# An antibody Fv against phosphoribosyl-AMP cyclohydrolase

The target is a bacterial phosphoribosyl-AMP cyclohydrolase, or possibly one domain of it: MISEQEVLEAQKEWAYHIINIGKLYLKKGNYKAEAKNFVSNLYAYEISNVLFKPTLGSKKQFRYDFEDALSYFIGGSVKEDKGFAIKPWKQIRFGQRKFIILEQIALVMGNYYFLETGQKKEIKVEYTFGYIKNNSGKLLINLHHSSLPYKNDFIN

The starting Fv, numbered sequentially along each chain: VH: QVQLQQSGAELARPGASVKLSCKASGYTLTSDNLNWVKQRTGQGLEWIGEILILFGTTYYNEKFKGKATLTADKSSSTAYMQLSSLTSEDSAVYFCTRWRVVFDPGDEPFDYWGQGTLVTVSA VL: QAVVTQESALTTSPGETVTLTCRSSTGADITKFFANWVQEKPDHLFTGLIGGTNNRVPGVPARFSGSLIGDKAALTITGAQTEDEAIYFCALDDLVTWVFGGGTKLTVL

Predicted structure:
């Protein structure tokens, strides 16, 4: 029912949307409309609960509804948000990943690496994505947990 | 394996339009950028613009705004470039090329250039 | 209105290491660009060599490598071969626009 190839393609689609929103932002195009389409078409907010903890959410850690998720990506309703997608990013690279594929749910965990415009080094980030299919058979995100790797700074 | 196959040579008169195609094979509808490049005889390369095939989003070199129009048909993995109001300065070889900004393990940064399409504009 | 500058011509010999360079004429920070390298052989035969500054395109021989050196992007051919005689174009890409250099004619004698 769900294949690993379908999950790989869904992850690439997510990454291309992030880069494209940033390109529209730089070109002074309608990046807000693109971001709304991105969240509505790739995240399952219209058909299920979505468990979203983005890396940069600190005070409002969890983005349980559409507007809070949108604010994370482009800024807006949540005060702390600077807009993750309008950083912008010039490259996204996926590392090795592992899957749990069930009949109606897929989970995938691994690293993605983000390269900011004007930087030489990538930022390593951890993710877990969960997917369900909508009525047309498209994979939608119903779980997205994203974090930086642990650093010993908290121990010292 | 990714290949880019371009449409055949075009002979056109000044003021006409031509539509060039670039068909990707060896992959499904891609998340990559497809770029178009112009080469006139005895001159270097000029970037015309790019299209994100999945979304149809386009970006143009300012020099080519109004001259070139980029479109795509994601169901056939085919991109198009229409050149309008042709003049002798539009006589050139036009290439499509693939760029990659999203990578999986084992992915390479570029795939290939198309073989080029000669456009000749003559009275 | 950035101009991309490359050497107009370089000469090397089989087995030698040669480095071609590419820079923005405005002196902009090279880390703000991806540098891409393309080889042109006779009859307009273009082959992509390096993308994203340092990533070799599949099928390109290992003797080709890309890097940043100082304020320039560089294409290095380690152990040049006679078939490497070609014109090499660099393109600088800042995700908004990209601009080709004029090309470097490499002669291998």
């Amino acid at each position: 029912m769900i294949s690993e190839q379908e999950v790989l393609e869904a992850q690439k689609e997510w990454a291309y949307h992030i880069i494209n929103i940033g390109k529209l932002y730089l070109k002074k195009g309608n990046y807000k409309a693109e971001a709304k389409n991105f969240v509505s078409n790739l995240y399952a907010y219209e058909i299920s609960n979505v468990l979203f903890k983005p890396t940069l959410g600190s005070k409002k850690q969890f983005r349980y509804d559409f507007e809070d998720a949108l604010s994370y990506f482009i800024g807006g309703s949540v005060k702390e948000d600077k807009g993750f997608a309008i950083k912008p990013w010039k490259q996204i690279r996926f590392g090795q990943r592992k899957f749990i594929i069930l009949e109606q749910i897929a989970l995938v965990m691994g690293n993605y690496y983000f390269l900011e415009t004007g930087q030489k080094k990538e930022i390593k980030v951890e993710y877990t994505f969960g997917y369900i299919k909508n009525n047309s058979g498209k994979l939608l995100i119903n779980l997205h947990h994203s974090s930086l790797p642990y650093k010993n700074d908290f121990i010292n | 394996q990714v290949q880019l196959q371009q449409s055949g040579a075009e002979l056109a008169r000044p003021g006409a339009s031509v539509k060039l195609s670039c068909k990707a094979s060896g992959y499904t509808l891609t998340s990559d950028n497809l770029n178009w490049v112009k080469q006139r005889t005895g001159q270097g390369l000029e970037w015309i613009g790019e299209i994100l095939i999945l979304f149809g989003t386009t970006y143009y070199n300012e020099k080519f705004k109004g001259k070139a129009t980029l479109t795509a048909d994601k169901s056939s993995s085919t991109a198009y470039m229409q050149l309008s109001s042709l003049t002798s300065e539009d006589s050139a070889v036009y290439f499509c090329t693939r760029w990659r900004v999203v990578f999986d393990p084992g992915d390479e940064p570029f795939d290939y250039w198309g073989q080029g399409t000669l456009v000749t504009v003559s009275a | 209105q950035a101009v991309v500058t490359q050497e107009s011509a370089l000469t090397t010999s089989p087995g030698e290491t040669v480095t071609l360079t590419c820079r923005s004429s405005t002196g902009a920070d090279i880390t703000k660009f991806f540098a891409n390298w393309v080889q042109e052989k006779p009859d307009h035969l273009f082959t992509g060599l390096i993308g994203g500054t340092n990533n070799r395109v599949p099928g390109v021989p290992a003797r080709f490598s890309g890097s940043l050196i100082g304020d320039k992007a560089a294409l290095t051919i380690t152990g040049a071969q006679t078939e490497d005689e070609a014109i090499y174009f660099c393109a600088l890409d800042d995700l908004v626009t990209w601009v080709f250099g004029g090309g470097t004619k490499l002669t291998v004698l």

Every structure and binding effect here is a computational prediction, with no experimental measurement behind it.

## The light-chain loops and the base of the heavy-chain loops

We begin with a candidate combining heavy N33S, heavy R100G and light T31S, and predicted affinity is essentially unchanged. Heavy Asn33 only grazes the target's Tyr16 and Lys23, and serine still brushes Tyr16. Neither arginine nor glycine at heavy 100 holds a steady contact. Light Thr31 hydrogen-bonds to the target's Lys90 through the backbone and rests against Lys120, whereas serine merely skims Gly118. Small effects could be cancelling here. The starting design remains our baseline, the best so far.

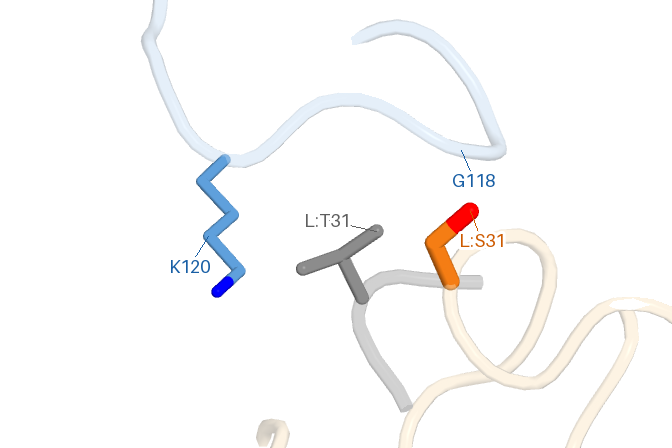
Light T31S beside the target's Gly118 and Lys120, with the old side chain in gray, the new one in orange and target residues in blue. Throughout, dashed lines are the polar contacts of just the one model drawn; only those that persist from model to model count as bonds in the text.

Next comes light L95Y, in CDR-L3, which is predicted to be harmless but no real help. Leucine touches the target's Lys90. Tyrosine reaches much further, contacting Gly22, Lys23, Leu26 and Pro88 through Lys90, and hydrogen-bonding to the backbone of Ile19, Lys23 and Trp89. More contacts, then, need not mean a better design. We keep leucine.

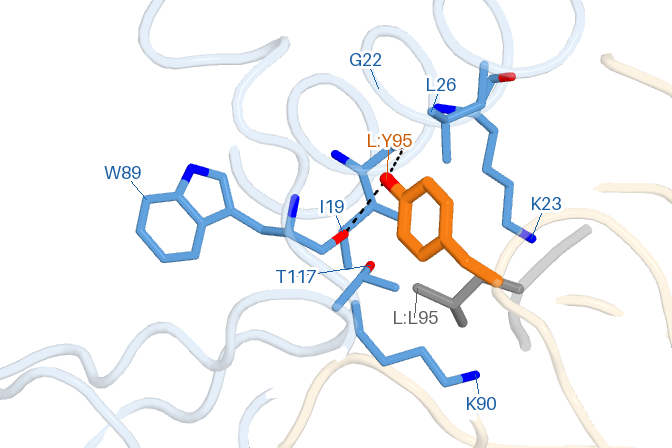
Light L95Y among the target's Ile19, Gly22, Lys23, Leu26, Trp89, Lys90 and Thr117.

With heavy E50I, in CDR-H2, the model finds binding far less likely. Glutamate forms a salt bridge with the target's Lys23, while the isoleucine variant cannot be placed reliably on the target at all. A plausible reading is that this lysine needs a negative partner, which a hydrocarbon side chain cannot supply. Glu50 stays.

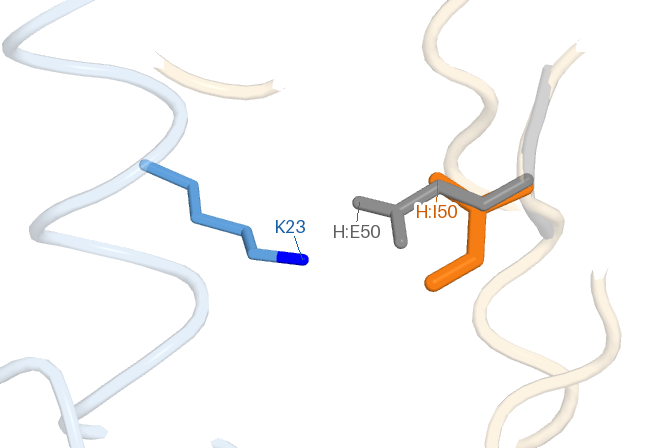
Heavy E50I near the target's Lys23, with the variant laid onto the earlier design's pose.

## CDR-H1 and the target helix

Now take heavy S31Y: predicted affinity increases sharply. Serine offers a backbone hydrogen bond to the target's Tyr16, whereas tyrosine lies against both Glu13 and Tyr16, probably covering helix surface that a small residue leaves exposed.

The neighbours adjust too. Heavy Asn33 gains a hydrogen bond to the target's Asn20, heavy Glu50 gains a salt bridge to Lys27, and heavy Leu52 moves from Asn20 to Leu24. Heavy Asp32 and Leu54 give up contacts with Tyr16 and Glu13, respectively. Some of the benefit may come from this resettling. This candidate becomes the baseline.

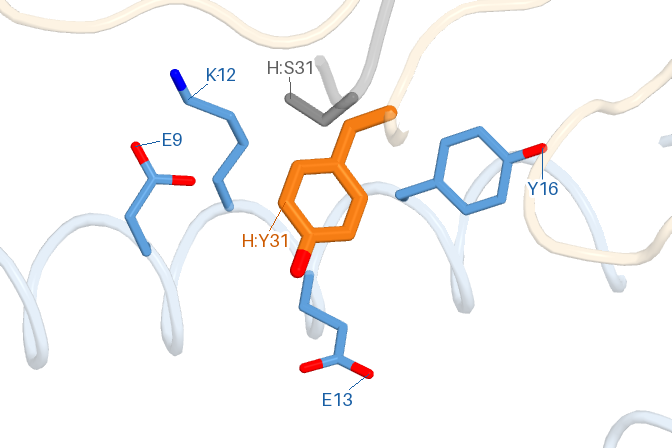
Heavy S31Y with the target's Glu9, Lys12, Glu13 and Tyr16.

## CDR-H3 and the target strand

Heavy P105V brings a predicted loss. Proline sits along the target's Phe94, Gly95 and Gln96, and valine keeps the glycine and glutamine but loses Phe94. Further away, heavy Glu50 loses Lys27, and heavy Leu52 and Phe55 lose Leu24. Proline restricts the backbone, so it may be holding the loop in a useful shape. We retain it.

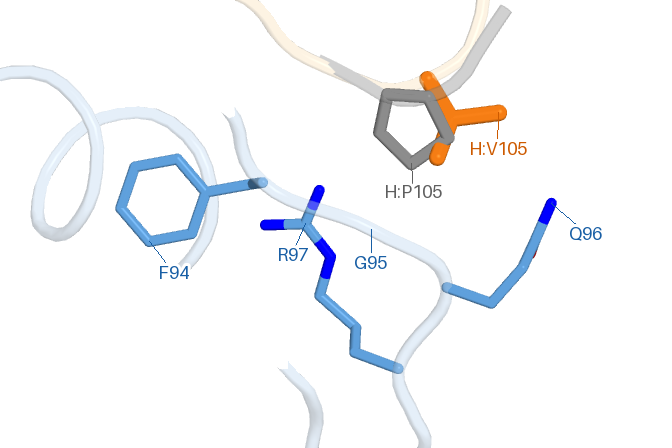
Heavy P105V alongside the target's Phe94, Gly95, Gln96 and Arg97.

The candidate with heavy V102I is superior by the score. This position lies between the target's helix and strand, where valine touches Ala15 and Phe94. Isoleucine touches Ala15 and Tyr16. That exchange alone does not explain the gain, though an extra carbon may fill this hydrophobic space better. Ile102 joins the baseline.

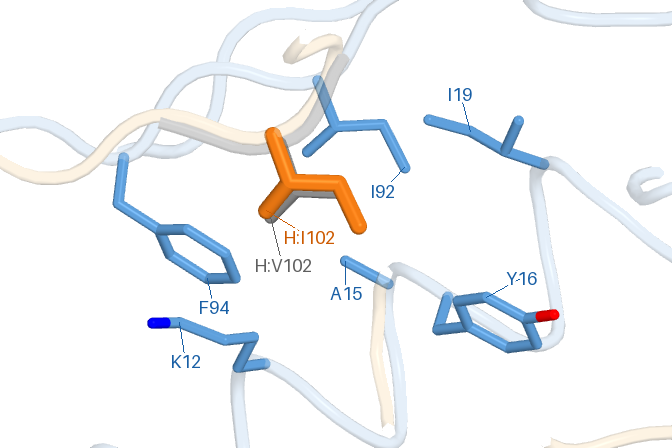
Heavy V102I among the target's Lys12, Ala15, Tyr16, Ile19, Ile92 and Phe94.

We then combine heavy F103L, heavy G106N and light V96I, and predicted affinity increases. Leucine at heavy 103 does what phenylalanine does, resting on the target's Gln91 and Arg93 and pairing backbone to backbone with Ile92 and Phe94. Asparagine at heavy 106 reaches the target's Leu8, where glycine has no lasting contact. Light Ile96 keeps the backbone hydrogen bond to Lys27 but drops valine's packing against Leu26 and Lys27.

Elsewhere, heavy Ile102 picks up Phe94, heavy Asp107 forms a salt bridge with Lys12, and heavy Pro105 leaves the strand. This candidate cannot tell us which substitution is responsible, and all three enter the baseline.

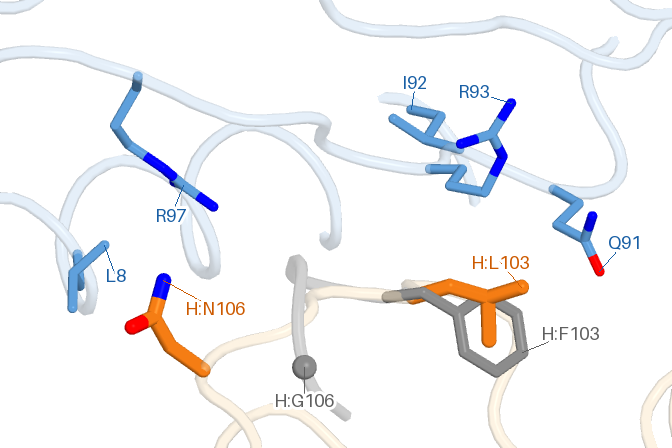
Heavy F103L and G106N with the target's Leu8, Gln91, Ile92, Arg93 and Arg97.

## Around the target's Tyr16 and Lys90

Heavy L54Y, in CDR-H2, is predicted to be harmful. Leucine lies against the target's Tyr16 and hydrogen-bonds to it through the backbone. Tyrosine keeps the packing, adds His17 and hydrogen-bonds to Glu13, but the backbone bonds to Tyr16 from both heavy 53 and 54 disappear. The larger ring perhaps nudges the loop out of position. Leucine stays.

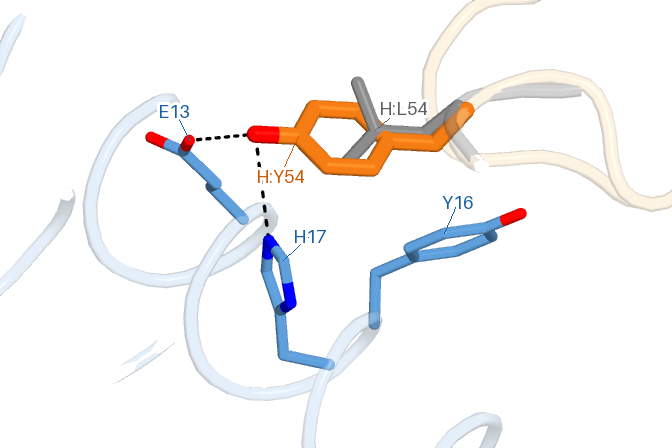
Heavy L54Y next to the target's Glu13, Tyr16 and His17.

For heavy N33D, predicted affinity decreases steeply. In this baseline, asparagine hydrogen-bonds to the target's Tyr16 and Asn20. Aspartate keeps the Tyr16 bond and forms a salt bridge with Lys23, but loses Asn20, while CDR-H2 loses contacts with Tyr16, Lys23 and Leu24.

Serine was tolerated here in a combination, before Asn33 had these bonds, so the trouble may be the charge as much as the missing amide. Aspartate could be competing with heavy Glu50 for the same lysine. We keep asparagine.

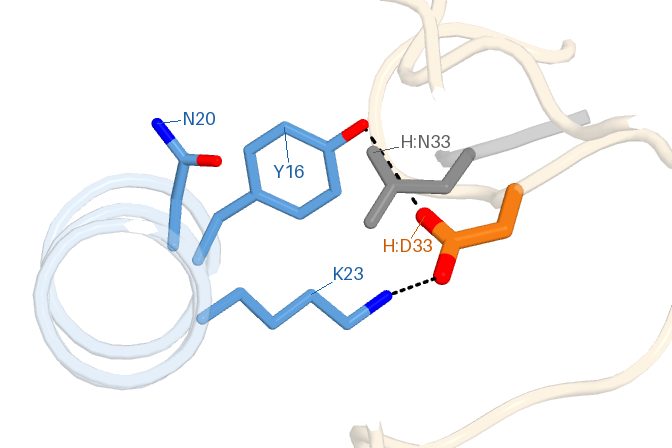
Heavy N33D with the target's Tyr16, Asn20 and Lys23.

Light F33Y, in CDR-L1, leaves predicted affinity about where it is. Either residue hydrogen-bonds to the target's Lys90 through the backbone, and the added hydroxyl finds no target partner. The baseline is unchanged.

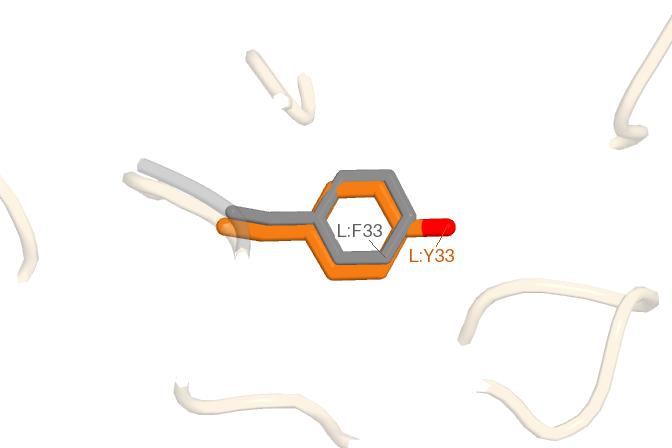
Light F33Y, with no target residue close enough to be drawn.

## The strand edge and the helix face

Heavy L103F restores the original phenylalanine, and the result is inferior by the score. The position's own contacts, from Gln91 to Phe94 of the target, are the same. However, heavy Ile102 loses Phe94 and heavy Tyr59 loses Leu24, so the smaller leucine may let its neighbours seat better. This isolates one part of the earlier combination: leucine is favored in this setting and stays, while the separate worth of heavy Asn106 and light Ile96 remains unknown.

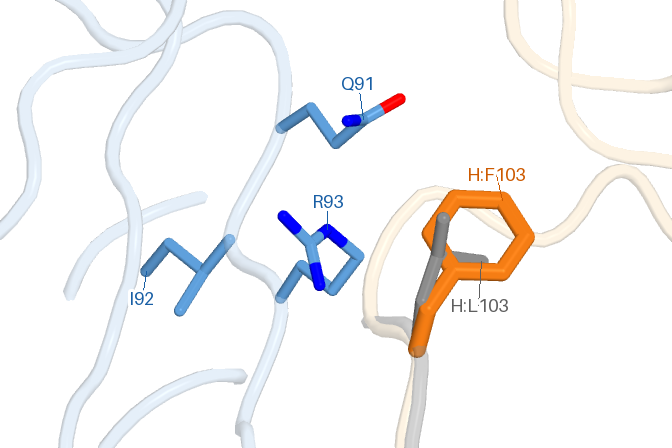
Heavy L103F against the target's Gln91, Ile92 and Arg93.

Putting heavy N33D and L54Y together with light T97S gives a large predicted loss. Aspartate again trades the target's Asn20 for Lys23, and tyrosine again reaches Glu13 and His17 while the loop's backbone bonds to Tyr16 vanish. Light 97 has no persistent contact as threonine or serine. Each heavy-chain substitution is unfavorable alone, and the combination does not rescue them. None is kept.

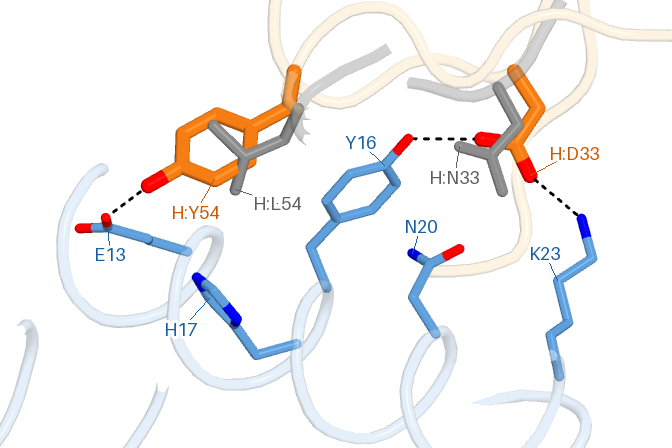
Heavy L54Y and N33D with the target's Glu13, Tyr16, His17, Asn20 and Lys23.

Heavy L52R, in CDR-H2, makes the Fv much less likely to bind, by the model. Leucine nestles against the target's Lys23 and Leu24. With arginine the whole pose shifts: the new side chain contacts Tyr16 and forms a salt bridge with Glu13, and heavy Tyr31 is displaced from those residues toward Glu9. A positive charge probably sits poorly beside Lys23, and we stay with leucine.

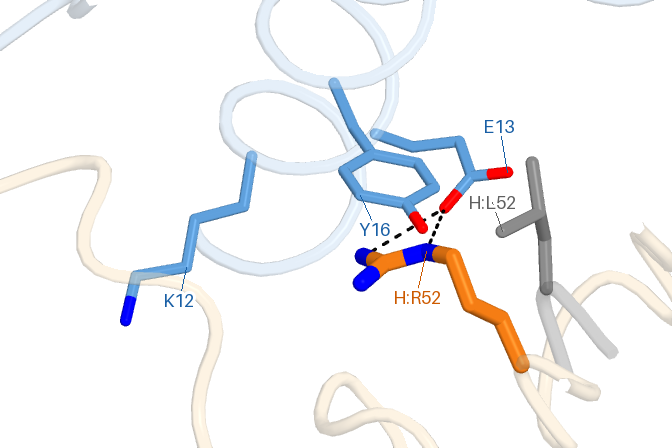
Heavy L52R with the target's Lys12, Glu13 and Tyr16, the old binder laid onto the new pose.

Heavy L52K is predicted to be very harmful. Here the model settles on no trustworthy arrangement, so there are no new contacts to read. As with arginine, the likely problem is a positive charge replacing leucine's nonpolar contact with the target's Lys23 and Leu24. The baseline stands.

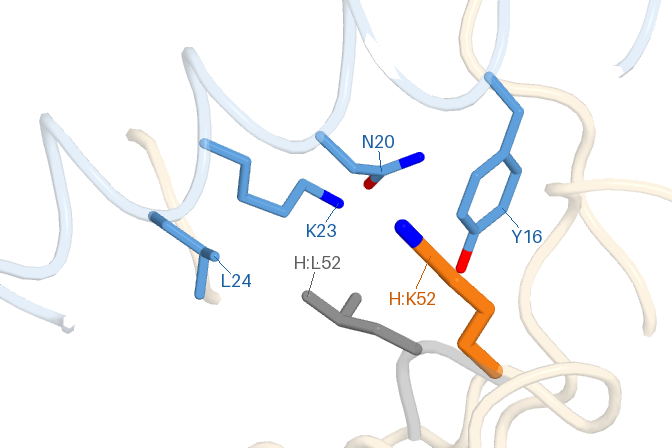
Heavy L52K near the target's Tyr16, Asn20, Lys23 and Leu24, with the variant laid onto the earlier design's pose.

## The whole interface

Our best design carries heavy S31Y, V102I, F103L and G106N, plus light V96I. It is far superior to the start by the score, and its interface is predicted with confidence.

Its sequence is: VH: QVQLQQSGAELARPGASVKLSCKASGYTLTYDNLNWVKQRTGQGLEWIGEILILFGTTYYNEKFKGKATLTADKSSSTAYMQLSSLTSEDSAVYFCTRWRVILDPNDEPFDYWGQGTLVTVSA VL: QAVVTQESALTTSPGETVTLTCRSSTGADITKFFANWVQEKPDHLFTGLIGGTNNRVPGVPARFSGSLIGDKAALTITGAQTEDEAIYFCALDDLITWVFGGGTKLTVL

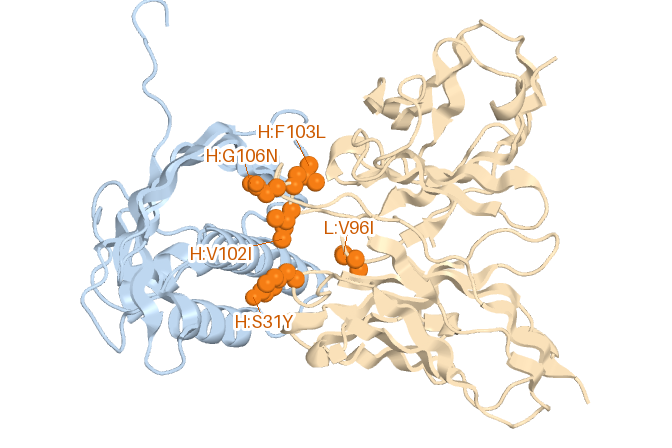
The final complex, with the target in pale blue, the binder in pale orange and the side chains that differ from the start as orange spheres.

So what does this target want? Along the helix around Tyr16, the predictions favor tyrosine at heavy 31, a neutral hydrogen-bonding asparagine at 33, and leucines at 52 and 54. Heavy Phe55 and Tyr59 also cover this face, though neither is varied here. The target's Lys23 appears to want glutamate at heavy 50.

At the strand, they favor CDR-H3 pairing its backbone with the target's Ile92 and Phe94, with isoleucine at heavy 102, leucine at 103 and, on earlier evidence, proline at 105. Heavy Asp104 and Asp107 meet the target's Arg97 and Lys12. The light chain holds the region around Lys90, and its substitutions show no clear benefit of their own.

The predictions argue against removing the acid at heavy 50, adding one at 33, putting a positive charge at 52, or placing the aromatics we tried at 54 and 103. A new salt bridge or hydrogen bond is no predicted gain when it unsettles the contacts around it.